# Designing a minibinder against a TRASH domain-containing protein

This site asks a binder to handle two kinds of chemistry at once. The target, a TRASH domain-containing protein from Percomorphaceae, presents aromatic and aliphatic side chains on a helix and a loop, beside strands rich in lysine, arginine and aspartate. An 82-residue minibinder has to cover the greasy surface while accommodating the nearby charges. Every structure here is a computed model, and every binding outcome a prediction drawn from such models.

Target sequence: MNFVCTLACSQEFKRVNNITGTCAYCKNERIIKDAKRIDNEDCFFCRDTCVILLRHQLKKKWGKHCESCAYCFSVSKTVVTAEYEGTYKEFCSEDCSSNYKIFCTCNETCSAR

Starting binder: SKLSKKKRKLRIAKQFKKLMRLARYMSEKTFYYRVKRIFEKNGVSLSDKKLKLASTKLYRQSQFISEKNHMKAIRFIVKAIN

A model of the two together, with the target as the first chain:
Amino acid sequence: MNFVCTLACSQEFKRVNNITGTCAYCKNERIIKDAKRIDNEDCFFCRDTCVILLRHQLKKKWGKHCESCAYCFSVSKTVVTAEYEGTYKEFCSEDCSSNYKIFCTCNETCSAR
Amino acid sequence: SKLSKKKRKLRIAKQFKKLMRLARYMSEKTFYYRVKRIFEKNGVSLSDKKLKLASTKLYRQSQFISEKNHMKAIRFIVKAIN
């Protein structure tokens, strides 16, 4: 007999997705509105201003770095640059550059009709 | 036609949006077959390699609660298909 939680849990998930956690910038326990992967760590943020401030802090600390990987969207100290279709793209790793190439520049999609 | 492709891309994006909300309740393998089904229903043919990459990318981003991350991944996938 399971009458504890099936419907109630489903309704709570559907209506409100207000997960709390520690904000990576302000360190306060808050409702999390955004997340970024930074140097292979998942970082959570309570508001857009904290994201902006952390990005500024990383720019000061790391200088030129990968601010948003073109494939996985991670922020990384390491940056890999590659040219695709006349534009330069920045990646957090060679693996992401390779996956981008396979997915976005392969002719297989064109031959599919 | 350009309009027909745009309409299909919008339909696919809506279907992925719904799927990603459910990703927490399914295995990555189950999610893969649901992604495959969405592409098939909309007449998009991808190589197995591209299909796996698309599924992995969507599943990875579905672990974030924010729909902002979901929509970034969906737009990337939809923009990359013809």
């Amino acid at each position: 007999m399971n009458f504890v939680c099936t419907l109630a849990c489903s309704q709570e998930f559907k209506r409100v997705n207000n997960i709390t956690g520690t904000c990576a910038y302000c360190k306060n326990e808050r409702i999390i509105k955004d997340a970024k992967r930074i140097d292979n760590e998942d970082c959570f943020f309570c508001r857009d201003t904290c994201v902006i401030l952390l990005r500024h802090q990383l720019k000061k600390k790391w200088g030129k770095h990968c601010e948003s990987c073109a494939y996985c969207f991670s922020v990384s100290k390491t940056v890999v640059t590659a040219e695709y279709e006349g534009t330069y793209k920045e990646f957090c790793s060679e693996d992401c550059s390779s996956n981008y190439k396979i997915f976005c520049t392969c002719n297989e999609t064109c031959s599919a009709r | 036609s350009k309009l027909s492709k745009k309409k299909r891309k919008l339909r696919i994006a809506k279907q992925f949006k719904k799927l990603m909300r459910l990703a927490r309740y399914m295995s990555e393998k189950t999610f893969y077959y649901r992604v495959k089904r969405i592409f098939e229903k909309n007449g998009v043919s991808l190589s197995d390699k591209k299909l796996k990459l698309a599924s992995t990318k969507l599943y990875r981003q579905s672990q974030f609660i924010s729909e902002k991350n979901h929509m970034k991944a969906i737009r990337f996938i939809v923009k990359a298909i013809n």

## I77->P

The binder's I77, in helix 4, packs against target F103. With proline there, predicted affinity falls sharply from that of the starting design, our first running best. No reliable pose emerges, probably because proline lacks the amide hydrogen that the helix needs.

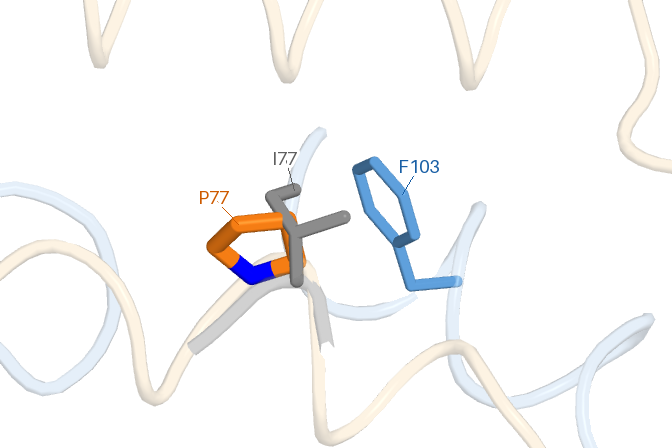
I77->P near target F103, with the old side chain gray, the new one orange and target residues blue. Only one of the repeated predictions is pictured each time, with dashes for its possible hydrogen bonds; the text goes by what most predictions agree on, which may be fewer bonds.

## L53->I

In binder helix 3, L53 rests on target N99, I102 and F103. Modelled engagement of the target wanes with L53->I, and the binder finds no convincing placement. Isoleucine is just as greasy but branches closer to the backbone, so shape seems to matter here.

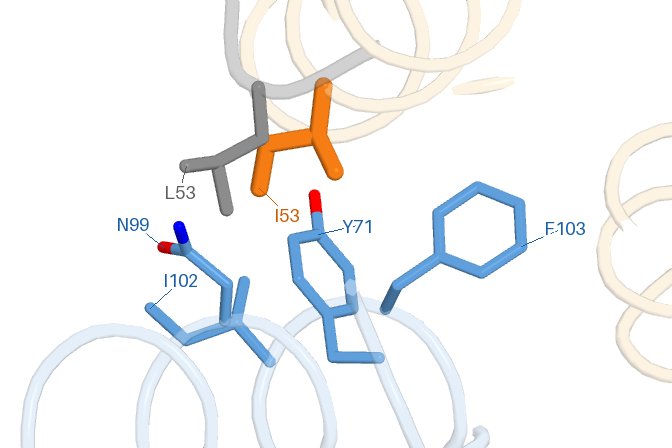
L53->I beside target Y71, N99, I102 and F103.

## R24->D

R24 sits in a binder loop with no lasting target contact. Reversing its charge leaves predicted binding about as it is. Aspartate makes no steady contact either, which likely explains the indifference, and the change is not kept.

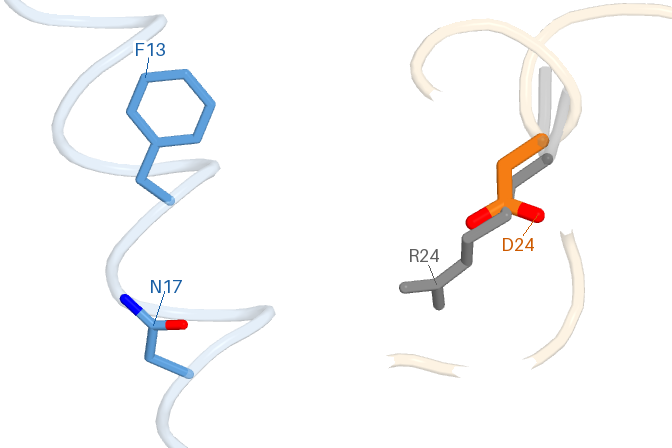
R24->D with target F13 and N17.

## N69->A

N69, in binder helix 4, hydrogen-bonds to the backbone of target A35. After N69->A, the modelled interface is plausibly as stable as before. The bond disappears, but so does a close approach between like charges, binder K72 and target K36. The effects may cancel, or both may be small. N69 stays.

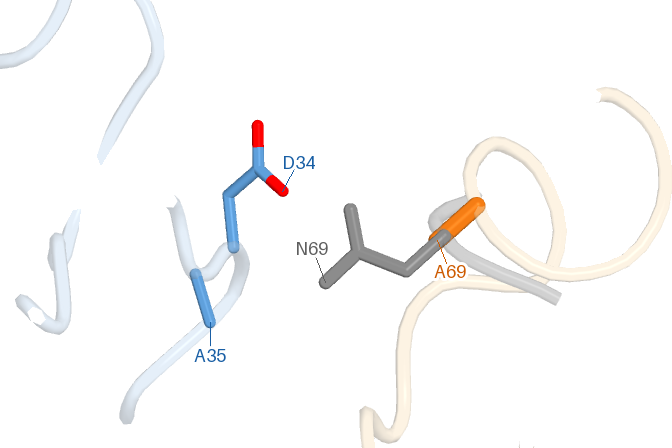
N69->A near target D34 and A35.

## S45->L/K72->Y

The binder's loop residue S45 has no steady partner, while its K72, in helix 4, packs on target F73 near K36. This variant is predicted to associate less readily than the running best. Its pose is uncertain, and neither change can be blamed individually.

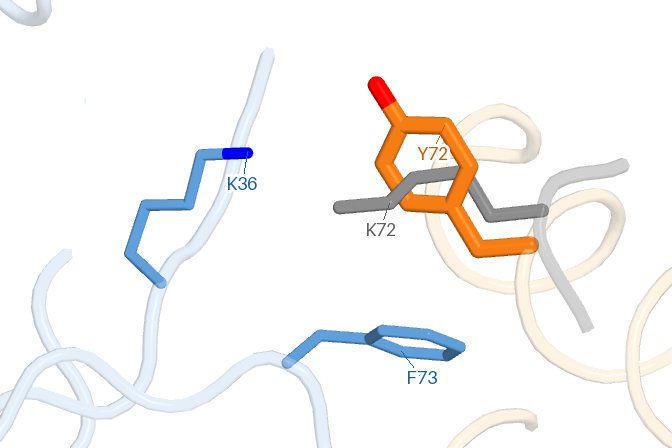
K72->Y near target K36 and F73.

## K57->L/F64->L

K57, in binder helix 3, hydrogen-bonds to the backbone of target Y71 and packs on F73. The binder's loop residue F64 lies against target A35. When you put leucine at both positions, predicted affinity rises, giving a new running best.

The binder shifts: L57 packs on target Y71, L64 only grazes target D42, and Q61 gains a hydrogen bond to the backbone of target C72. Binder N69 loses its bond to target A35, but K68 and K72 move clear of target K36. Nonpolar packing and reduced repulsion could both help, though the two changes share the credit.

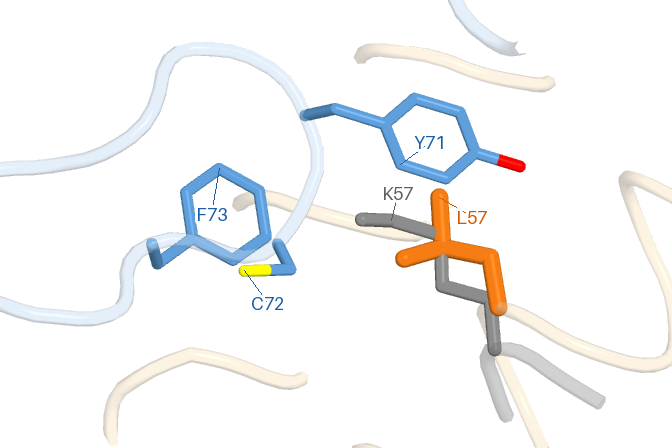
K57->L beside target Y71, C72 and F73.

## A80->P

The binder's A80, late in helix 4, touches target F103. Predicted engagement persists essentially unchanged with A80->P. Proline keeps that contact, and binder I65 picks up target I32. So near the chain's end, there is presumably little helix left to disrupt. Alanine is retained.

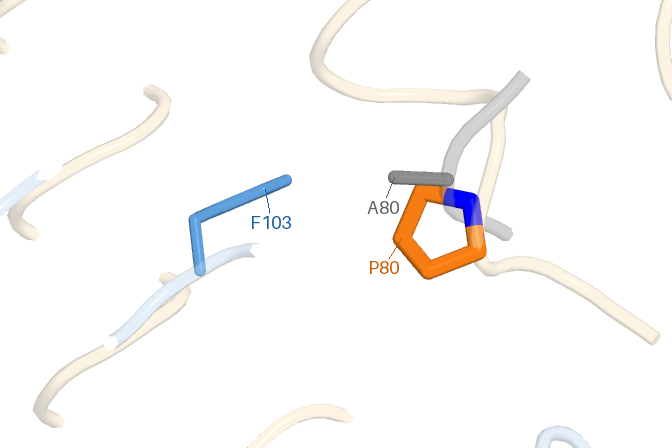
A80->P next to target F103.

## K49->Q

K49, in binder helix 3, packs on target I102. K49->Q greatly strengthens predicted binding and is carried forward. Glutamine touches the same residue, while the pose shifts and binder L64 settles onto target D42. Removing a charge beside a hydrophobic side chain may help, but the contacts do not account for so large a gain.

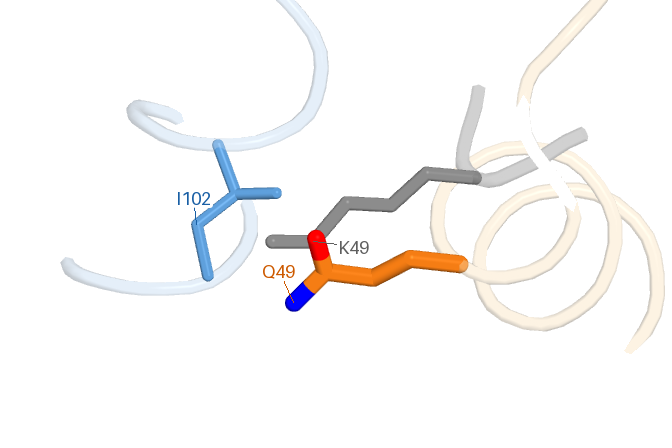
K49->Q next to target I102.

## L46->N/N82->S

Neither L46 nor N82, both in binder loop regions, steadily touches the target. The modelled interface after L46->N/N82->S is plausibly far less stable. The new residues make no lasting contacts either, yet binder L64, S66 and K68 lose their packing on target D42, A35 and D34, respectively. The effect looks indirect, perhaps through the binder's fold, and cannot be assigned to one change.

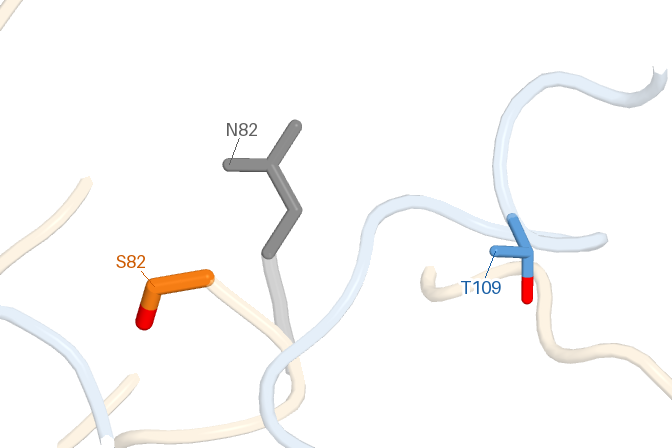
N82->S with target T109.

## I65->P/N69->M

In the running best, binder loop residue I65 packs on target I19 and F44, and N69 on target F73. The double variant is expected to associate more readily, and both changes are kept.

P65 now rests on target A35 and F44, M69 stays on target F73, and binder F76 reaches that ring too. The gain comes despite binder K72 again approaching target K36. Proline may hold the loop in a useful shape, while methionine offers the ring a flexible, nonpolar partner.

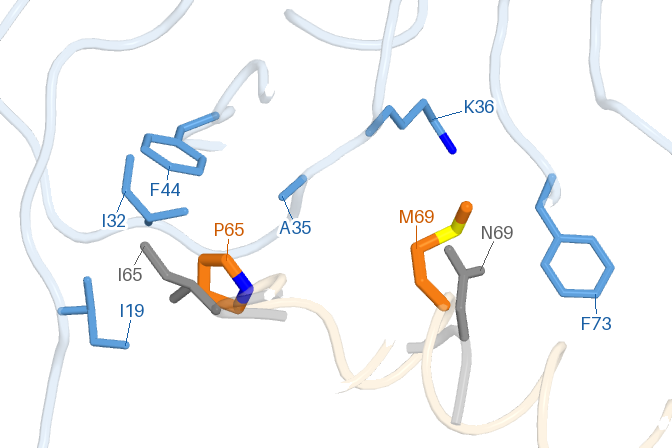
I65->P/N69->M among target I19, I32, A35, K36, F44 and F73.

## Q49->L/P65->I

Binder Q49 touches target I102, and P65 covers target A35 and F44. When you introduce both changes, computed affinity falls. L49 still meets I102, while I65 trades A35 for target I19. The pairing leaves leucine's own effect unclear.

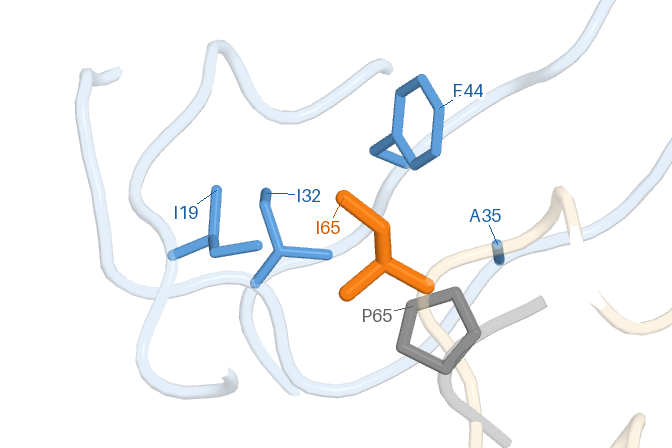
P65->I, from the double variant, among target I19, I32, A35 and F44.

## P65->I

Here the only change is to binder P65, which lies on target A35 and F44. Modelled engagement wanes. Isoleucine reaches only target I19, giving up both of proline's partners. This isolates a preference for proline over isoleucine, plausibly because its ring sets the loop against the target's strands.

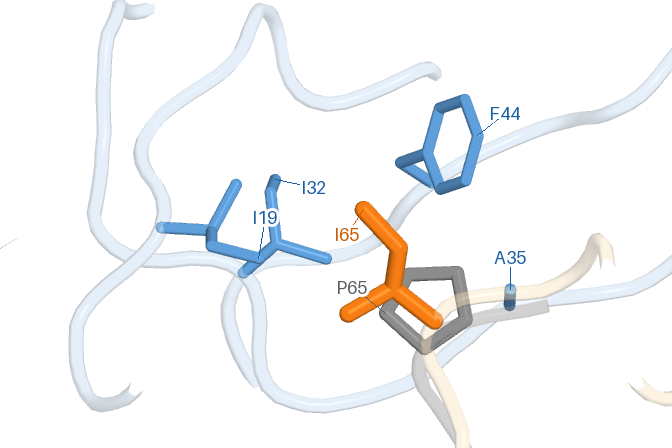
P65->I alone, with target I19, I32, A35 and F44.

## L57->K/A80->I

Binder L57 now packs on target Y71 and C72, and A80 on target F103. L57->K/A80->I weakens predicted binding. K57 recovers its original contacts and I80 adds target C104, but binder R60 and L64 both lose target R37. The result fits a preference for leucine at 57, although extra bulk at 80 could also be responsible.

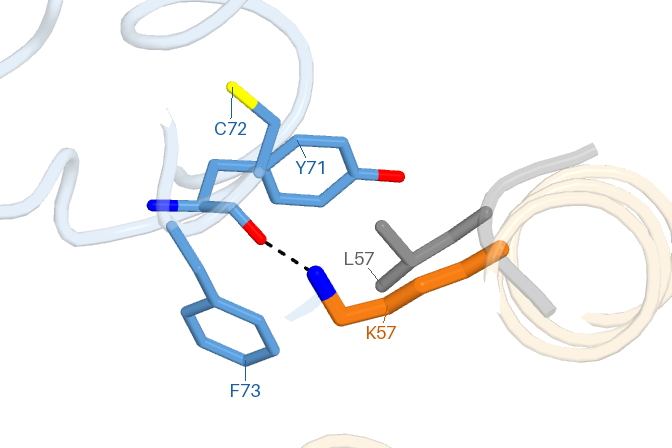
L57->K beside target Y71, C72 and F73.

## Q61->F

Q61, in binder helix 3, hydrogen-bonds to the backbone of target C72 and packs on F73. After Q61->F, the predicted interface is much less stable. Phenylalanine touches both residues but cannot make the bond. Binder L57 also loses target Y71, and R60 and L64 lose target R37. The ring probably both removes a polar anchor and crowds its neighbours.

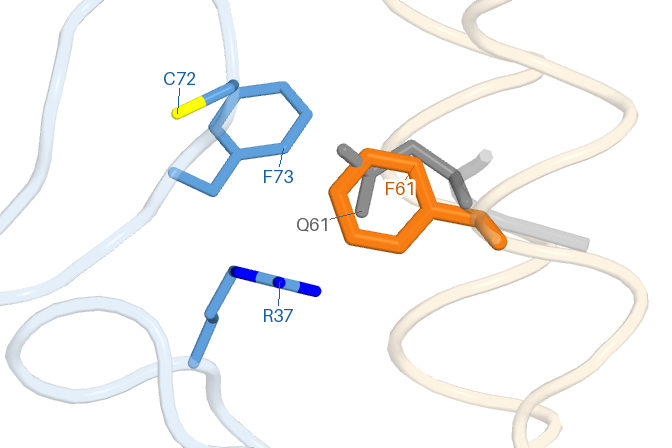
Q61->F near target R37, C72 and F73.

## R60->K/M69->Y

R60, in binder helix 3, makes a backbone hydrogen bond with target R37, and M69 packs on target F73. This variant is predicted to associate less readily than the running best.

K60 preserves the bond, and Y69 adds hydrogen bonds to target K36 and the A35 backbone. However, the pose shifts: binder S66 loses target D34, L64 loses target A35, and K68 nears the like charge of target K36. Tyrosine may displace the loop, though its effect is not separated from lysine's.

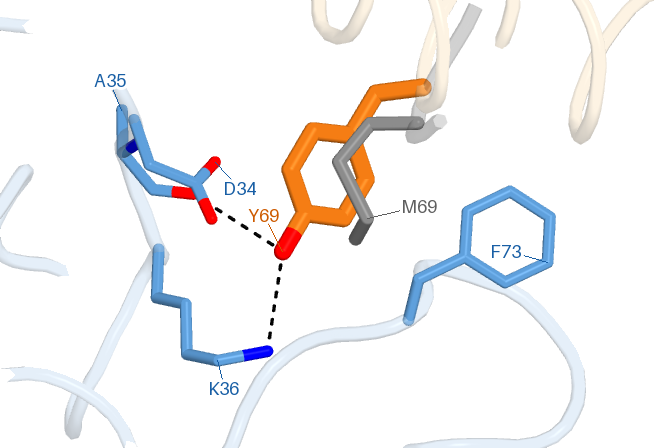
M69->Y among target D34, A35, K36 and F73.

## Q49->K/Q61->H

Binder Q49 meets target I102, while Q61 bonds to the target C72 backbone and touches F73. With both replaced, predicted affinity falls. K49 and H61 keep these contacts, but binder R60 and L64 lose target R37, and M69 loses target F73. Lysine has already fared worse at 49, so histidine's share is uncertain.

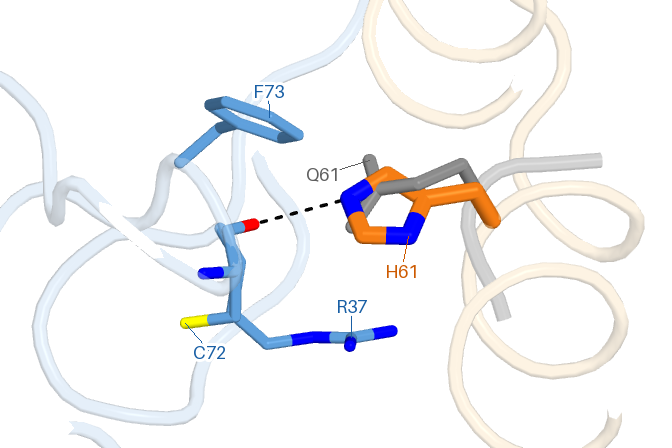
Q61->H near target R37, C72 and F73.

## M69->W

Binder M69 rests on target F73. With tryptophan in its place, computed engagement wanes. W69 packs on target A35, K36 and F73 and bonds to the A35 backbone. Meanwhile binder L64 and S66 lose A35, and K68 loses its salt bridge with target D48. As with tyrosine, a large ring seems to win contacts at its neighbours' expense.

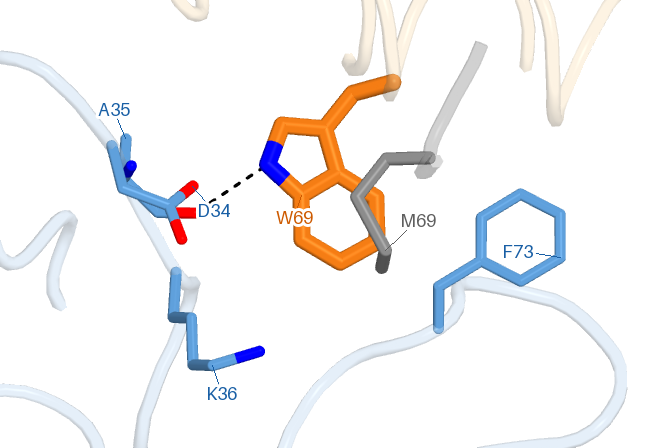
M69->W among target D34, A35, K36 and F73.

## The resulting design

The overall best carries K49->Q/K57->L/F64->L/I65->P/N69->M. It is predicted to bind far better than the start, with a confidently modelled interface.

Final binder: SKLSKKKRKLRIAKQFKKLMRLARYMSEKTFYYRVKRIFEKNGVSLSDQKLKLASTLLYRQSQLPSEKMHMKAIRFIVKAIN

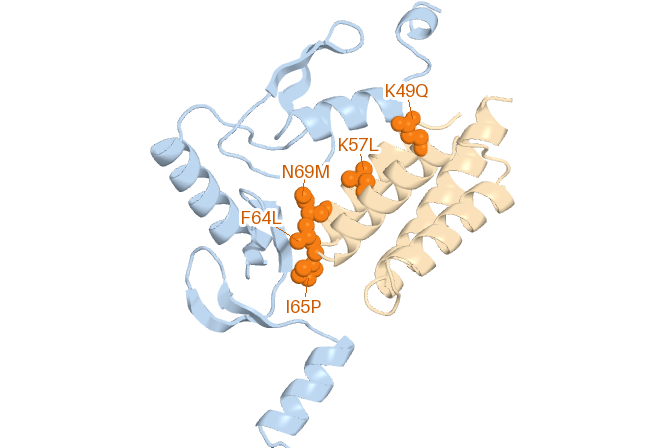
The whole final complex, with the target pale blue, the binder pale orange and side chains that differ from the start as orange spheres.

## What this target wants from a binder

The predictions favor nonpolar cover for the target's aromatic surface. Binder L53, A54, I77 and A80 gather around target F103, while F76 spans target Y71, F73, Y100, F103 and C104. Leucine is preferred to isoleucine at 53, and neutral glutamine to lysine at 49, beside target I102. Leucine also appears to suit 57, against target Y71 and C72, though it is never tested alone.

Toward the target's strands, the models favor glutamine at binder position 61 for its bond to the target C72 backbone, proline at 65 against target A35 and F44, and flexible methionine over large aromatics at 69. Binder R60 and L64 hold target R37, S66 bonds to target D34, and K68 pairs with target D48.

The predictions argue against proline at binder position 77, phenylalanine at 61, and added contacts that dislodge the 64–66 loop. Even residues off the interface deserve care, since changing 46 and 82 together sharply lowers predicted binding.